Biochemist: The target is Protein sleepless from Meganyctiphanes norvegica: MKLLLTAVALAALIHQCTSQRGVKCYRCCNDLSTCPNEPLDPDCGNPHYSNPDYLYSRFNWDYCVTQVFTDGYNEGTVYRDSNVGFRNTDDDCNVWDGGVSCYCHEDACNTNLCEHCLT

The starting nanobody is: QVQLVESGGGLVQAGGSLTLSCVASGRPFFLAIQGWFRQAPGKEREFVAAINSPEGITNYADSVKGRFTISRDDAKNTVYLQMNSLKPEETAVYYCAASYLIIDYADPEDYSYWGQGTQVTVSS

Structural biologist: All the structures and binding effects here are predictions, and none has been measured.

Biochemist: In the first round, does the binder mutation D110R make binding tighter or looser?

Structural biologist: Tighter, by prediction, so this variant becomes the incumbent. D110, in CDR3, only grazes the target's N37 and R58. Arginine forms salt bridges with the target's E38 and D81 and a hydrogen bond to its Y79. Pairing with those acids apparently outweighs sitting near the target's positive R27 and R58.

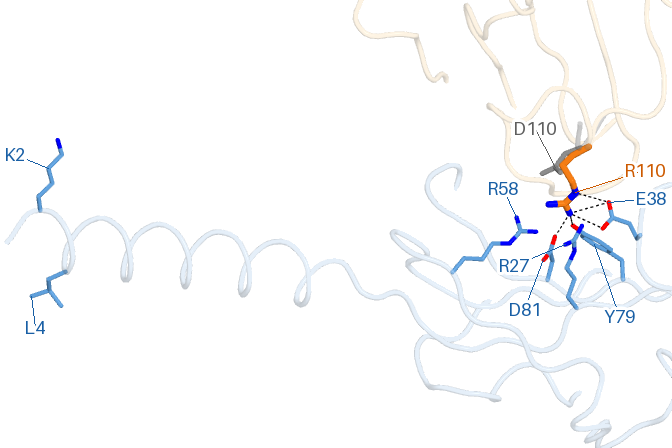
D110R near target R27, E38, Y79 and D81, with the old side chain gray, the new one orange and target residues blue. Dashes in these pictures mark polar contacts in a single prediction; the description keeps to bonds found in a majority of the models.

Biochemist: Would a variant with N52M, Y100T and L101F outcompete the incumbent?

Structural biologist: No, it is predicted to lose badly. In the incumbent, N52 in CDR2 brushes target F86, while in CDR3 Y100 lies against target T34, F69 and N74, and L101 nestles among target C35, E38, F69 and Y79. The variant cannot be placed reliably, so no single mutation can be blamed.

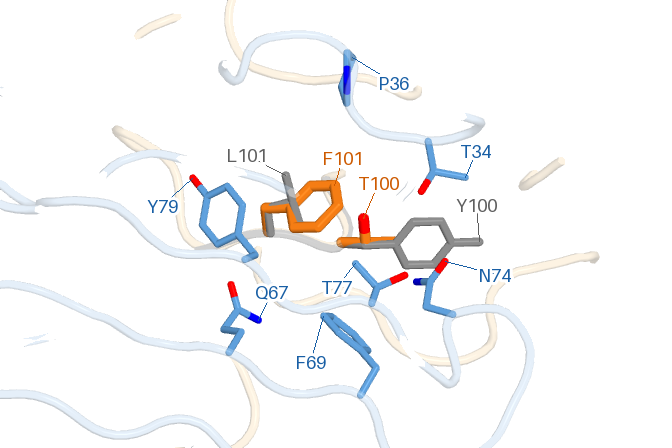
L101F and Y100T near target T34, Q67, F69 and Y79.

Biochemist: Does L101Q alone strengthen binding?

Structural biologist: No, predicted binding gets far weaker, and leucine stays. There is no trustworthy bound structure to inspect, but a polar amide probably suits the aromatic surroundings of target F69 and Y79 poorly.

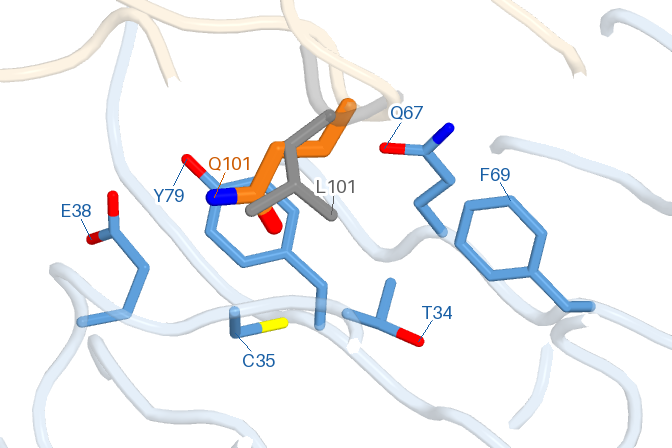
L101Q laid onto the earlier design's pose, beside target C35, E38, F69 and Y79.

Biochemist: What do F29R and D104Y do to complex formation?

Structural biologist: They are predicted to favor it, and both are kept. In CDR1, position 29 trades a glancing contact with target N74 for one with D97. In CDR3, D104 rests against target W61, whereas tyrosine covers V84 as well. An aromatic ring on that hydrophobic patch seems the likelier contributor, though the mutations arrive together.

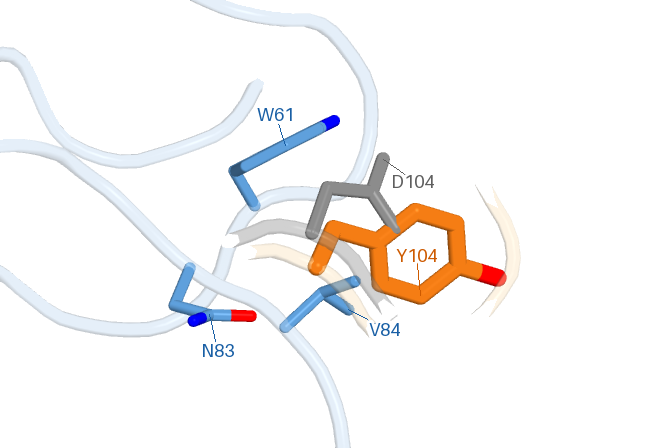
D104Y beside target W61, N83 and V84.

Biochemist: Before I order Y100L, I102L and S112I, do they hurt binding?

Structural biologist: No, they are expected to help, and these CDR3 mutations all join the incumbent. L100 keeps its contact with target F69 but drops N74. L102 shifts its side-chain contact from target V65 and Q67 to F86. The backbone hydrogen bonds from this stretch to target Q67 and N83 persist. I112 settles against target P36, which serine only skimmed. That nonpolar contact may help, but the credit cannot be divided.

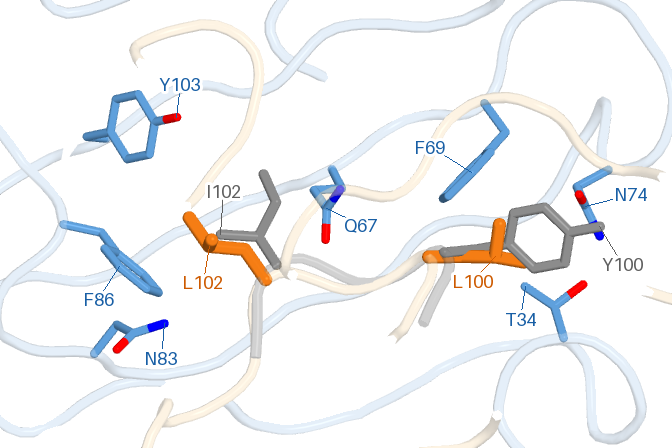
I102L and Y100L near target Q67, F69, N83 and F86.

Biochemist: Does binding survive L101V, I103R and I112F intact?

Structural biologist: No, it is predicted to weaken greatly, so they are dropped. In the incumbent, L101 sits by target F69 and Y79, the I103 backbone bonds to target N83, and I112 meets target P36. Valine is shorter, arginine adds charge and phenylalanine adds bulk, but without a dependable pose the cause is unresolved.

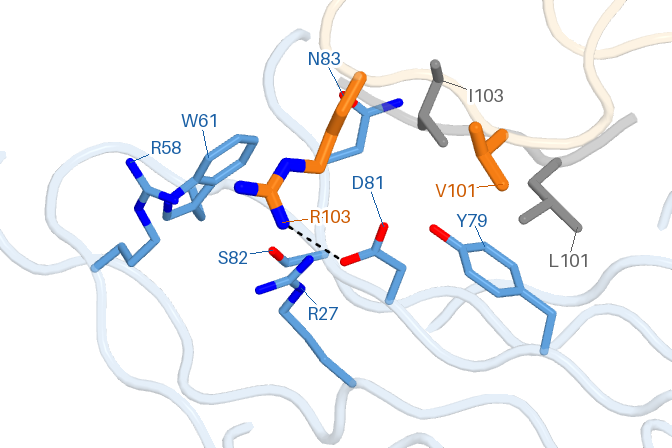
L101V and I103R, with target R58, W61, Y79, D81 and N83.

Biochemist: With P28N and Y105W, is binding tighter or looser?

Structural biologist: Neither; modelled binding is about the same, and the incumbent stays. In CDR1, position 28 exchanges contact with target Y73 for a hydrogen bond to N74. In CDR3, Y105 leans on target V84 and F86, while tryptophan keeps F86 and bonds to the V84 backbone. New hydrogen bonds may merely repay the cost of displacing water.

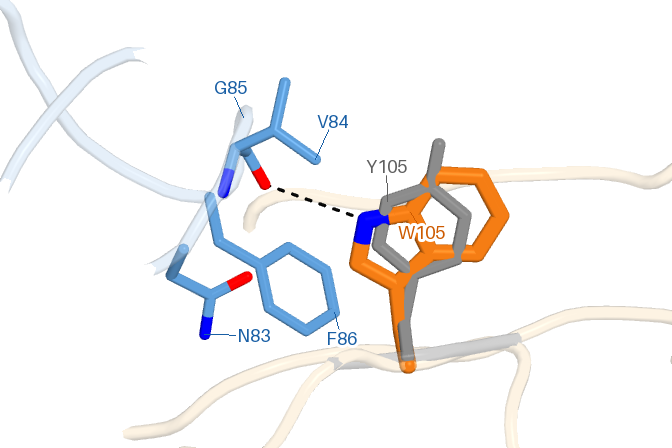
Y105W beside target V84, G85 and F86.

Biochemist: Would R110Y outcompete the incumbent?

Structural biologist: No, the prediction is that it would lose, so arginine remains. Tyrosine gives up the salt bridges to target E38 and D81 and the hydrogen bond to Y79, leaving only faint contacts. This suggests the site rewards positive charge more than bulk.

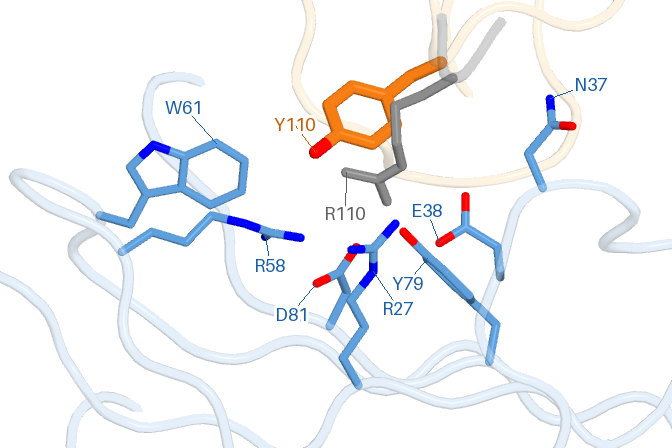
R110Y near target R27, E38, Y79 and D81.

Biochemist: Does N52D strengthen binding?

Structural biologist: Yes, computed binding strengthens, and the mutation is adopted. Asparagine lies against target F86, whereas the similarly sized aspartate forms a salt bridge with target R87. Nearby, binder E55 gains contacts with target N88 and T89, including a hydrogen bond to the N88 backbone. Binder I33, I57 and L102 lose touch with F86, so engaging the polar part of this loop appears to be worth more.

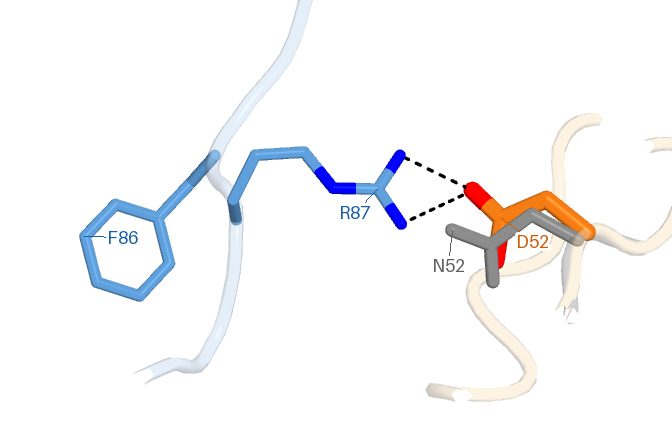
N52D beside target F86 and R87.

Biochemist: What do you predict for complex formation with Y104F?

Structural biologist: It should be essentially unaffected, and the incumbent keeps tyrosine. Both rings cover target W61 and V84, so the hydroxyl looks dispensable.

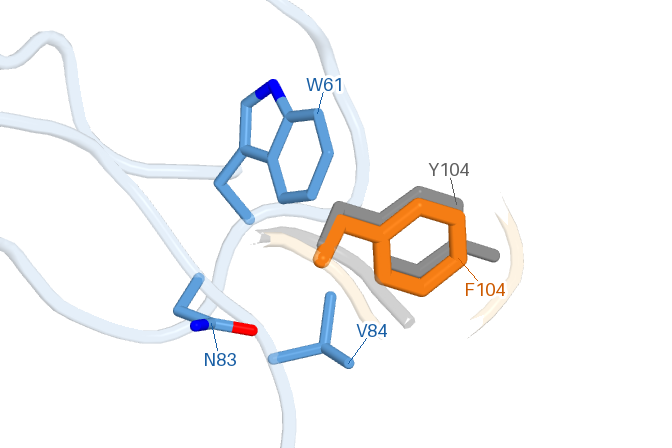
Y104F beside target W61, N83 and V84.

Biochemist: Would ordering P54H, E55D and L101I together cost me binding?

Structural biologist: Yes, predicted binding suffers, and they are set aside. In CDR2, position 54 moves from target N94 to W96. D55 retains the salt bridge with target R87 but loses glutamate's hydrogen bonds to N88 and N94, perhaps through shorter reach. I101 keeps leucine's partners, although binder L100 loses its backbone bond to target Q67. This round cannot separate those effects.

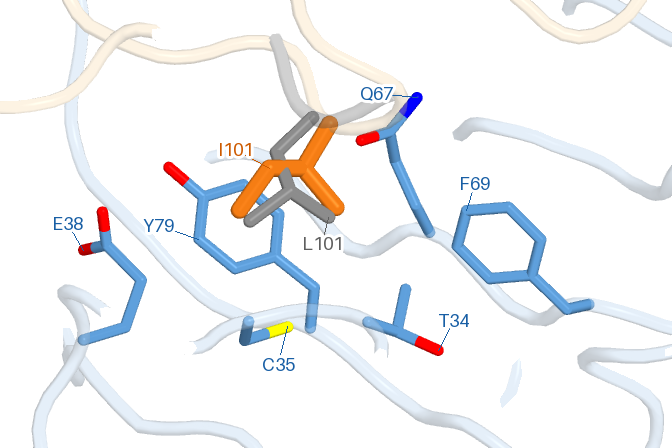
L101I among target C35, E38, Q67, F69 and Y79.

Biochemist: Does binding come through F30I, I57S and L102Y intact?

Structural biologist: No, it weakens sharply in the prediction, and none is kept. Position 30 in CDR1 still meets target W96, and position 57 in CDR2 switches from target R87 to F86. Y102 preserves the backbone bonds, touches target Q67 and S101, and hydrogen-bonds to target N94. However, binder E55 loses its bond to target N88, and binder L101 loses target E38. The larger ring might displace its neighbors, but the other mutations could also be responsible.

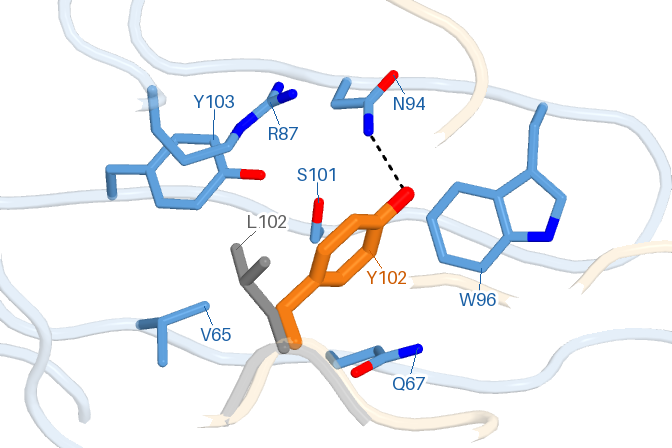
L102Y near target Q67, N94 and S101.

Biochemist: Does the variant with only L101I bind more tightly or more loosely?

Structural biologist: Neither; it is predicted to bind about as well, so leucine stays. Isoleucine meets the same target residues, C35, E38, F69 and Y79. The earlier loss with P54H and E55D therefore probably stems from those mutations or from the combination.

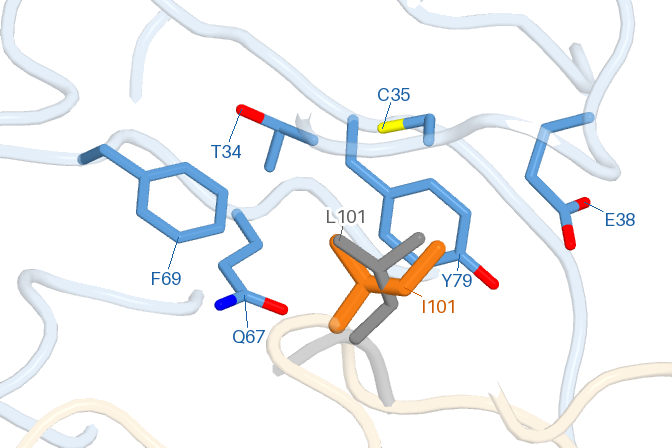
L101I alone, among target C35, E38, F69 and Y79.

Biochemist: Would P28T beat the incumbent to the target?

Structural biologist: Plausibly not; they are modelled as evenly matched, and proline remains. It only skims target N74, and threonine makes no lasting contact, so this position seems peripheral.

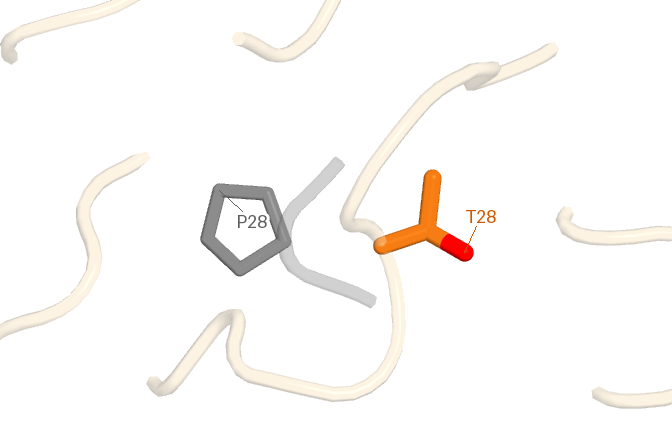
P28T, with the old binder laid onto the new pose and no target residue close enough to draw.

Biochemist: Do D52N, Y104D and P108A strengthen binding?

Structural biologist: No, expected binding is far weaker, and the incumbent stands. N52 surrenders the salt bridge with target R87 and returns to F86. D104 gains a salt bridge with target R58 but abandons W61 and V84. Position 108 in CDR3 has no steady contact either way. The reversions are the likelier causes, consistent with the earlier gain from N52D alone.

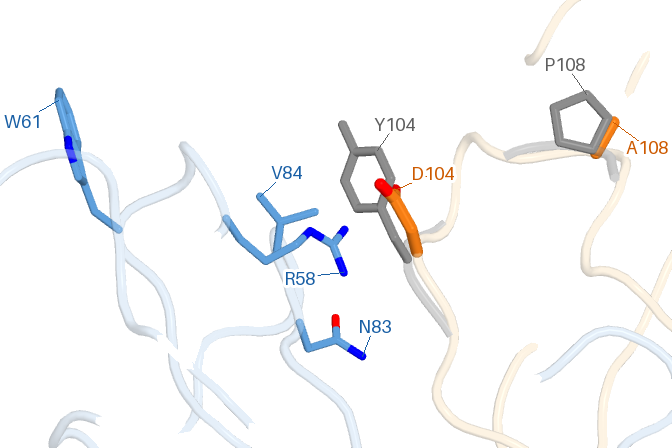
Y104D and P108A, with target R58, W61, N83 and V84.

Biochemist: Which design is best overall?

Structural biologist: The one carrying F29R, N52D, Y100L, I102L, D104Y, D110R and S112I. Its interface is confidently modelled, and it is predicted to bind far better than the start: QVQLVESGGGLVQAGGSLTLSCVASGRPRFLAIQGWFRQAPGKEREFVAAIDSPEGITNYADSVKGRFTISRDDAKNTVYLQMNSLKPEETAVYYCAASLLLIYYADPERYIYWGQGTQVTVSS

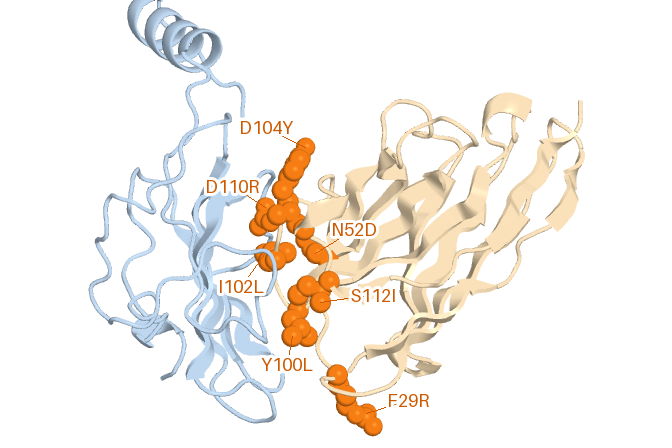
The whole final complex, with the target pale blue, the binder pale orange and side chains that differ from the start as orange spheres.

Biochemist: What does this target want from a binder?

Structural biologist: The predictions favor a CDR3 whose backbone at 100, 102 and 103 hydrogen-bonds to the target's strand residues Q67 and N83. Around it, they favor leucine or isoleucine at 101 against target F69 and Y79, and probably an aromatic ring at 104 over target W61 and V84. Leucines at 100 and 102 and isoleucine at 112 are supported only as a group.

The clearest predicted gains come from matching charges: arginine at 110 for target E38 and D81, and aspartate at 52 for target R87, with binder E55 engaging the same loop. The predictions argue against glutamine at 101, against giving up those salt bridges and, less certainly, against shortening E55 or placing tyrosine at 102.